A phenylalanine on a loop of the target, just ahead of a strand, marks this binding site. The target is a FimD/PapC C-terminal domain-containing protein from Gammaproteobacteria, possibly a single domain of it, and the binder is a 126-residue nanobody. All structures and outcomes here come from structure prediction, with no binding measured.

Target sequence: MKFETDQRRPFQLRAQRADGAPLPFGAEVKDENDRSVGFVGQASVLYLRAEQPPTALTVQLRDGRCHIAKPTLALDASPGVCR

Starting nanobody: QVQLVESGGGPVEAGGSLRLSCAASGRTSSLYAMAWFRQAPGKEREFLSVLFWAFNHTSIADSVKGRFTMSRDPAKITVYLQMNGLKPEDTAVYYCAATPRGKYVAVDDDDEVDDWGQGTQVTVSS

Structure prediction before any mutation:
Amino acid sequence: MKFETDQRRPFQLRAQRADGAPLPFGAEVKDENDRSVGFVGQASVLYLRAEQPPTALTVQLRDGRCHIAKPTLALDASPGVCR
Amino acid sequence: QVQLVESGGGPVEAGGSLRLSCAASGRTSSLYAMAWFRQAPGKEREFLSVLFWAFNHTSIADSVKGRFTMSRDPAKITVYLQMNGLKPEDTAVYYCAATPRGKYVAVDDDDEVDDWGQGTQVTVSS
Repeated sequence: MKFETDQRRPFQLRAQRADGAPLPFGAEVKDENDRSVGFVGQASVLYLRAEQPPTALTVQLRDGRCHIAKPTLALDASPGVCR
Repeated sequence: QVQLVESGGGPVEAGGSLRLSCAASGRTSSLYAMAWFRQAPGKEREFLSVLFWAFNHTSIADSVKGRFTMSRDPAKITVYLQMNGLKPEDTAVYYCAATPRGKYVAVDDDDEVDDWGQGTQVTVSS
């Protein structure tokens, strides 16, 4: 069996709200073009798949959205802050 | 609106296995996640697992990790819950749930779910 071309690349990062709280489990994550690129997993780790590294992320919240500008897409970096 | 039809429940002996299916139809083009919950008599509905559709990624609740696994057939827009090592305390009605993209979802919070199946009964005898 041969998979069709999947040009999406995996990225992961830790993230938190501005007050330090974890992001909601399962929340949808979008890139700078409003494309769905991932979700919030356990322990507030964002799991992303995108063709190019996102330059900004938006996380869907109950009362709106929060934004992570210029994220460092690595688990060992300081957590991204979603404002 | 997504319509969900569960199947595969029934009586099973303790230690046995069952595979539940949930087929989705209707407005499935914006499907974000599908999930399994269960509700035992006299208890609150319990989150079991979620599959994030576009990412084919699953997360399983700690209470059933190692015994239950979730998978999908994208051609049939169907998810499965494989249940092994069943115990009498697994006796419950099992529900399939679905959420669309663009909506806030704490995927493990049943108050946030809009689309449910009718449920399928699993009865585990000792």

Numbering is sequential along each chain, not by an antibody scheme. At the start, the nanobody's Phe47, Val50, Ser59, Val107 and Asp108 surround that phenylalanine, the target's Phe25. Each candidate edits the incumbent, the best design so far, and is compared with it.

## Candidate 1: position 106

Ala106 to Ile, in CDR3, leaves predicted affinity about the same. Alanine only grazes the target's Phe25, and isoleucine adds just a glancing contact with Arg62, so the extra bulk finds little to press against. The starting design remains the incumbent.

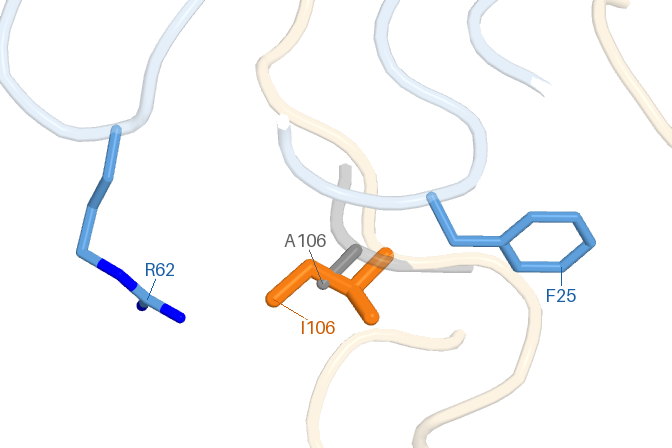
Ala106 to Ile beside Phe25 and Arg62, with the old side chain gray, the new one orange and target residues blue. Dashes in these pictures mark polar contacts in a single prediction; only those that persist from model to model count as bonds in the text.

## Candidate 2: position 52

With Phe52 to Ile, in CDR2, the nanobody is expected to be a far weaker binder. The phenyl ring lies against the target's Gly26 and Phe39, whereas isoleucine yields no reliable model of the complex. A flat ring probably covers the backbone at a glycine better than a branched chain can. Phe52 stays.

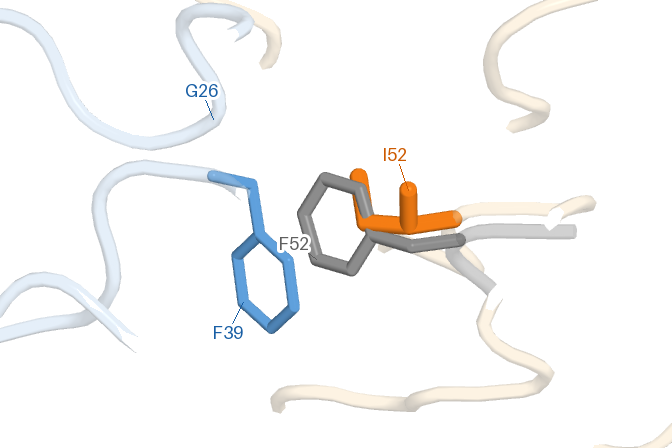
Phe52 to Ile, with the target's Gly26 and Phe39.

## Candidate 3: position 54

Ala54 to Arg, in CDR2, is predicted to be helpful and becomes the incumbent. Both residues hydrogen-bond through their backbone to the target's Arg8. The new arginine also puts positive charge near Arg8, normally a liability, so the contacts do not explain the gain.

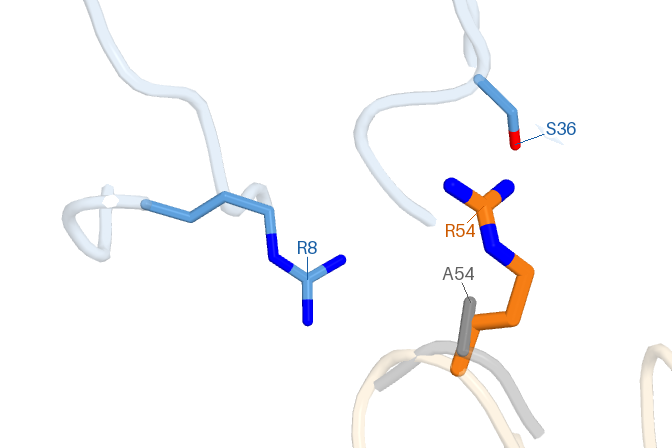
Ala54 to Arg, near the target's Arg8 and Ser36.

## Candidate 4: position 32

Predicted affinity is lower for Tyr32 to Leu, in CDR1. Tyrosine hydrogen-bonds to the target's backbone at Gly26 and rests against Glu28. Leucine, with no polar group on its side chain, merely brushes Gly26. The nanobody's Phe52 and Val107 gain contacts with the target's Phe25, apparently too little to compensate, and the edit is dropped.

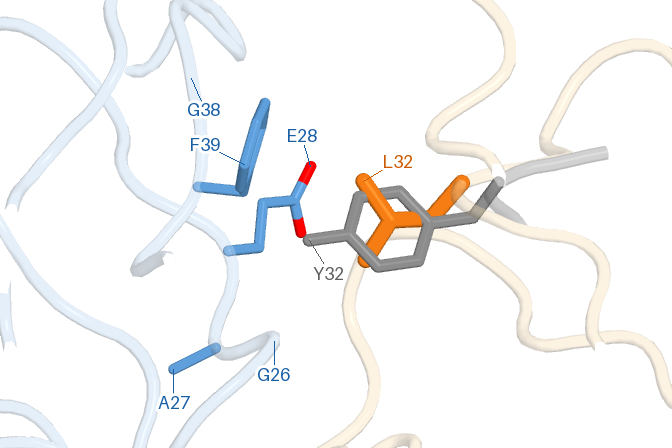
Tyr32 to Leu, with the target's Gly26, Ala27, Glu28 and Phe39.

## Candidate 5: position 112

Glu112 to Asp, in CDR3, is predicted to be harmless but brings no gain. Either acid forms a salt bridge with the target's Arg62, whose flexible side chain can presumably accommodate the shorter partner. The incumbent keeps Glu112.

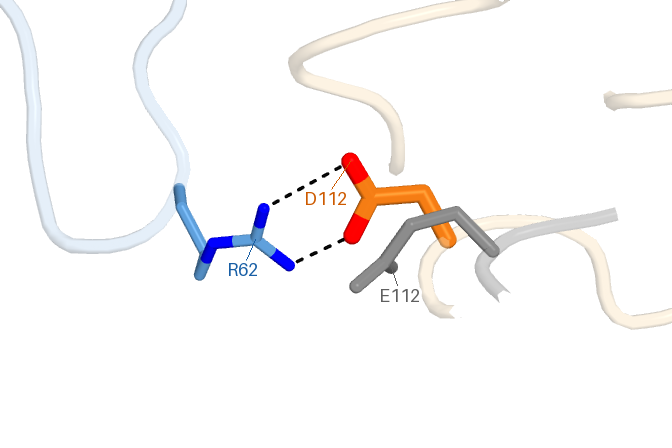
Glu112 to Asp, next to the target's Arg62.

## Candidate 6: position 59

The Ser59 to Gly candidate, edited in CDR2, is predicted to bind much more weakly. Serine sits against the target's Phe25, while glycine makes no lasting contact. Removing the side chain may open a gap beside the ring and loosen the nanobody's backbone. Ser59 is retained.

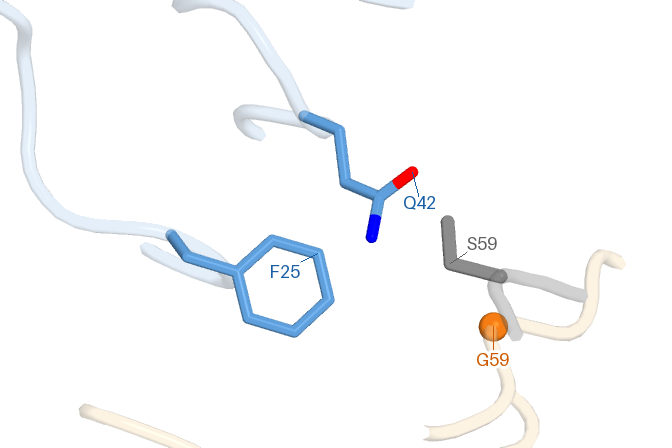
Ser59 to Gly, with the target's Phe25 and Gln42.

## Candidate 7: positions 54 and 55

Together, Arg54 to Ser and Phe55 to Val are predicted to be very harmful. In the incumbent, Arg54's backbone bonds to the target's Arg8, and Phe55 spreads over Val37, Gly38, Phe39 and Arg49. The candidate has no dependable docked structure. Losing the broad ring is a plausible cause, but the two edits cannot be separated, and neither is kept.

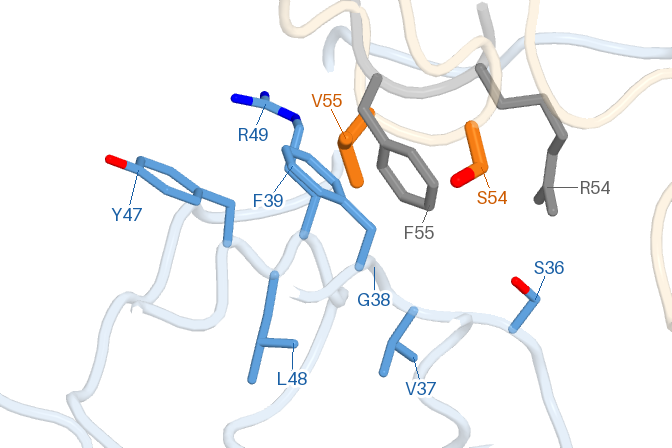
Arg54 to Ser and Phe55 to Val, with target residues including Val37, Gly38, Phe39 and Arg49.

## Candidate 8: position 101

Arg101 to Gly, in CDR3, is expected to give a stronger binder and is carried forward. Arginine only skims the target's Glu28 and Ser36, with no salt bridge, and glycine still grazes Glu28. The gain may come from shedding a long, charged side chain that has no firm partner.

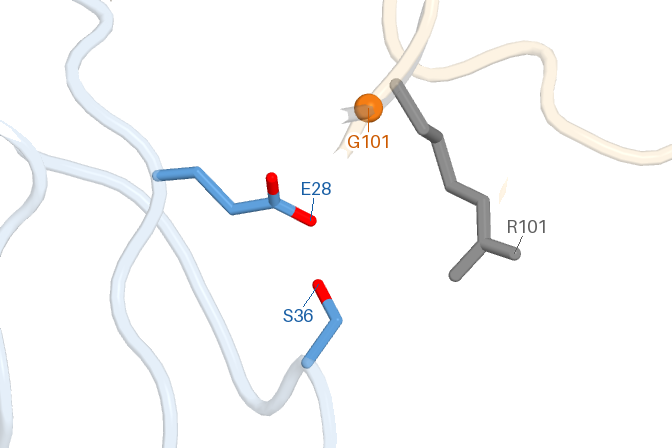
Arg101 to Gly, near the target's Glu28 and Ser36.

## Candidate 9: position 55

After Phe55 to Pro, predicted affinity is far lower. The ring's contacts with the target's Val37, Gly38, Phe39 and Arg49 give way to a complex that cannot be placed with confidence. Proline, like valine before it, is probably too small to cover this patch, and it may also distort CDR2. The incumbent stands.

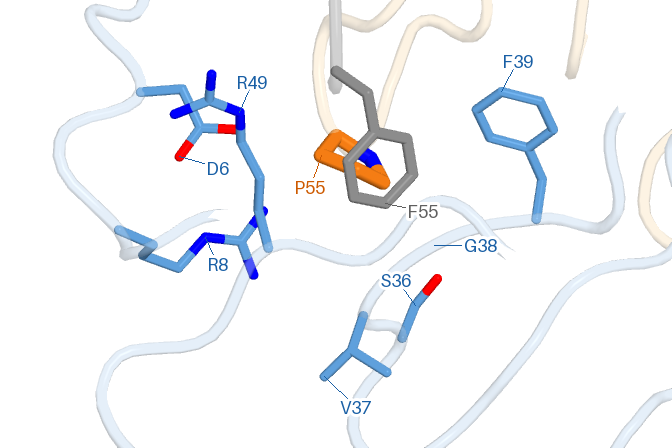
Phe55 to Pro, with target residues including Val37, Gly38, Phe39 and Arg49.

## Candidate 10: position 59

Ser59 to Leu is predicted to bind more weakly and is set aside. In this incumbent, serine touches the target's Phe25 and hydrogen-bonds to Gln42. Leucine gives up that bond while contacting Phe25, Phe39 and Gly41. The nanobody's Ile60 and Val107 gain backbone hydrogen bonds, but its Phe55 loses the target's Arg49. Taken with the glycine result, this suggests that a small side chain fits best.

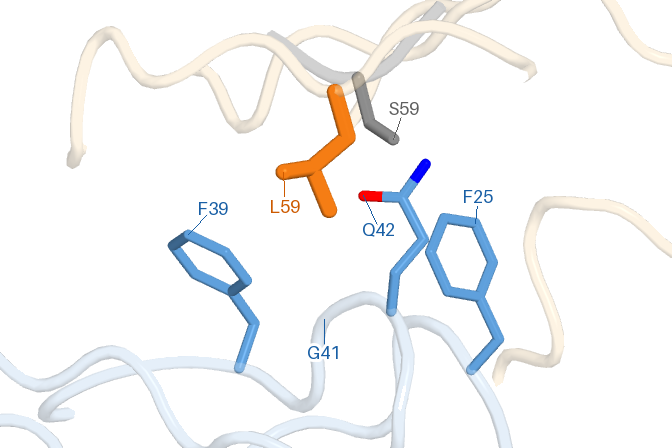
Ser59 to Leu, among the target's Phe25, Phe39, Gly41 and Gln42.

## Candidate 11: position 104

Predicted affinity is higher with Tyr104 to Ala, in CDR3, making this the incumbent. Tyrosine leans on the target's Pro24, Leu61 and Arg62. Alanine instead hydrogen-bonds through its backbone to Glu28, including a main-chain pairing. The nanobody's Gly102, Lys103 and Ile60 gain backbone bonds to the target's Lys30, Glu28 and Gln42, respectively. Removing the ring seems to let CDR3 settle along the strand.

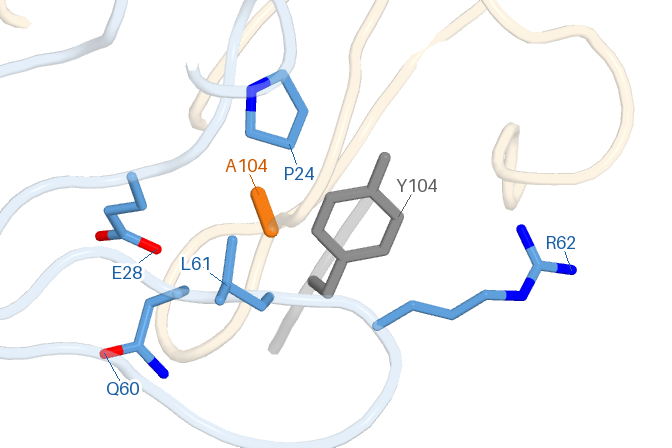
Tyr104 to Ala, with the target's Pro24, Glu28, Leu61 and Arg62.

## Candidate 12: positions 100 and 105

Combining Pro100 to Leu with Val105 to Ala, both in CDR3, gives a nanobody predicted to bind more tightly, and both edits are kept. Neither residue at 100 holds a contact with the target. Alanine at 105 touches the target's Gln60, Leu61 and Arg62 just as valine does, and the nanobody's Lys103 loses its bond to Glu28. These contacts leave the gain unexplained, and neither edit can take sole credit.

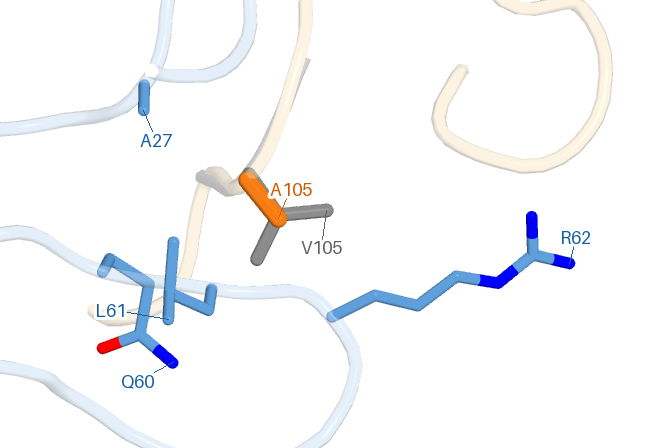
Val105 to Ala, with the target's Ala27, Gln60, Leu61 and Arg62.

## Candidate 13: position 32

Tyr32 to Asn is expected to make a much weaker binder. Here tyrosine hydrogen-bonds to the target's backbone at Gly26, Ala27 and Glu28 and lies against Gly26 and Glu28. Asparagine keeps only the Gly26 bond. The nanobody's Phe52 and Ala104 gain some packing, but Ser59 leaves the target's Phe25, Gly102 loses Lys30, and Ala104 loses its main-chain pairing with Glu28. Polarity without tyrosine's reach and ring appears insufficient, so Tyr32 stays.

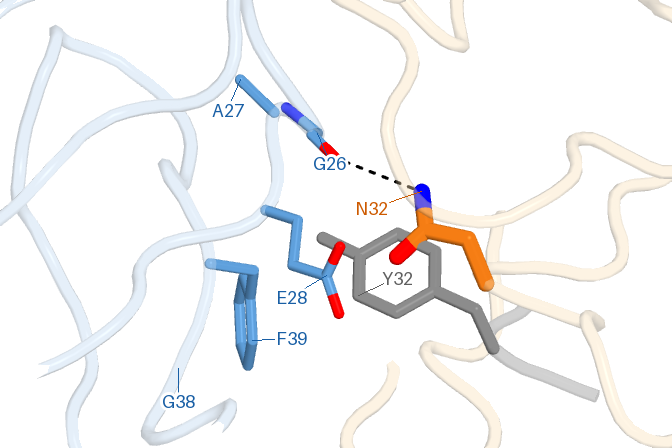
Tyr32 to Asn, with the target's Gly26, Ala27, Glu28 and Phe39.

## Candidate 14: positions 32 and 104

Pairing Tyr32 to Phe with Ala104 to Tyr is predicted to be strongly harmful. Phenylalanine contacts the target's Glu28 and Phe39 but lacks the hydroxyl that bonds to the backbone. Tyr104 returns to Pro24, Leu61 and Arg62 at the cost of the Glu28 bonds. The nanobody's Gly102 also loses the target's Lys30, and Ala105 loses Gln60 and Leu61. Both edits may contribute, and the incumbent is unchanged.

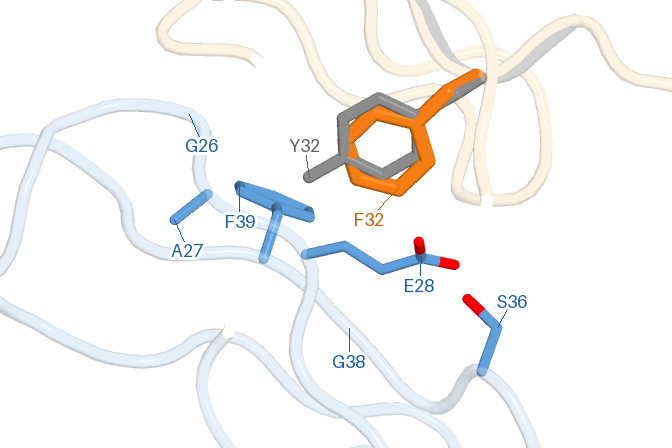
Tyr32 to Phe, with the target's Gly26, Ala27, Glu28 and Phe39.

## Candidate 15: position 52

Predicted affinity is much lower for Phe52 to Val, which is discarded. As with isoleucine, replacing the ring that covers the target's Gly26 and Phe39 leaves no trustworthy binding arrangement. Hydrophobicity alone seems not to be enough here.

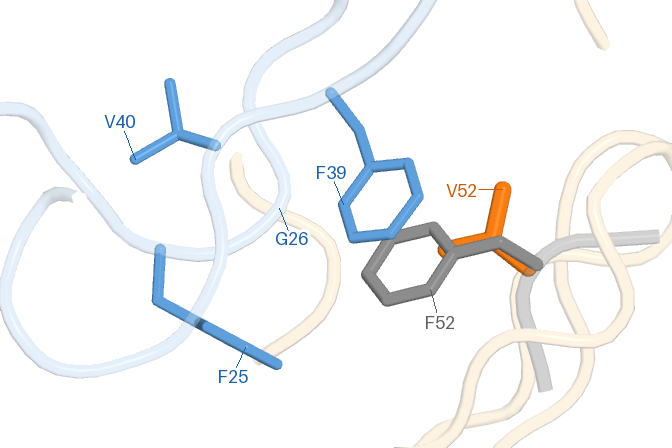
Phe52 to Val, with the target's Phe25, Gly26, Phe39 and Val40.

## Candidate 16: position 101

Gly101 to His makes little difference to predicted affinity, so glycine stays. Histidine turns a faint contact with the target's Glu28 into a hydrogen bond, perhaps only offsetting the cost of ordering a side chain. Since histidine fits, arginine's drawback is probably its length or charge.

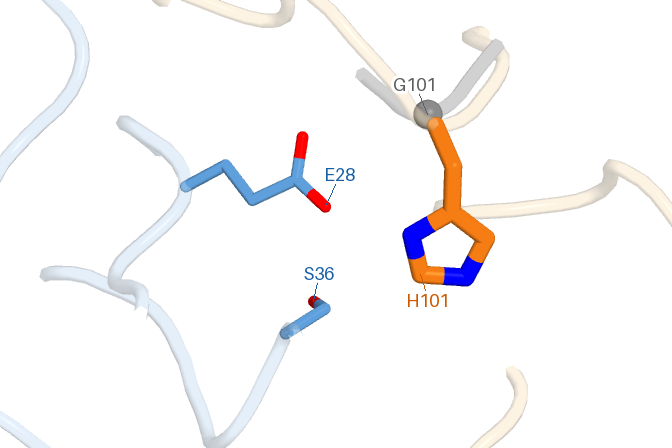
Gly101 to His, near the target's Glu28 and Ser36.

## Candidate 17: position 107

With Val107 to Ile, in CDR3, the nanobody is predicted to bind more weakly. Both residues form a main-chain hydrogen bond with the target's Phe25 and nestle against Phe25 and Gly26. The contacts show no cause, though the extra carbon may crowd a snug site. Val107 is retained.

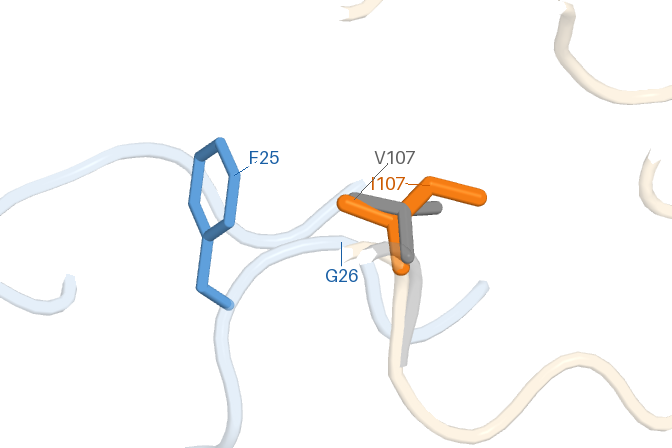
Val107 to Ile, against the target's Phe25 and Gly26.

## The resulting design

The best design overall is candidate 12, carrying Ala54 to Arg, Pro100 to Leu, Arg101 to Gly, Tyr104 to Ala and Val105 to Ala. Its interface is modelled with confidence, and it is expected to be a far stronger binder than the starting nanobody.

Final nanobody: QVQLVESGGGPVEAGGSLRLSCAASGRTSSLYAMAWFRQAPGKEREFLSVLFWRFNHTSIADSVKGRFTMSRDPAKITVYLQMNGLKPEDTAVYYCAATLGGKAAAVDDDDEVDDWGQGTQVTVSS

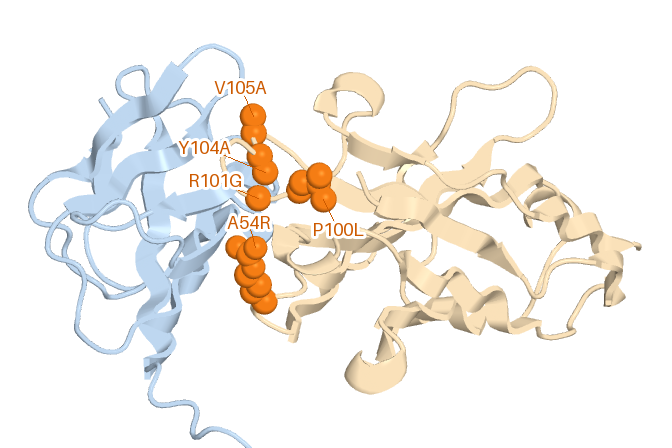
The final complex, with the target pale blue, the nanobody pale orange and side chains that differ from the start as orange spheres.

The predictions favor a close fit around the target's Phe25, supplied by the nanobody's Phe47, Val50, Ser59, Val107 and Asp108, with serine preferred at 59 and valine at 107. They favor aromatic rings at 52 and 55 over the target's Gly26 and its Val37 to Phe39 stretch, and a tyrosine at 32 that bonds to the backbone from Gly26 to Glu28.

In CDR3, they favor a small residue at 104, with the loop's backbone bonding to the target's Glu28 and Lys30. The nanobody's acidic Asp109, Asp111 and Glu112 meet the target's Arg62, and either acid serves at 112. Arginine is preferred to alanine at 54, for reasons that remain unclear. The models argue against replacing the rings at 32, 52 or 55 with smaller side chains, and against glycine or leucine at 59, arginine at 101, tyrosine at 104 and isoleucine at 107.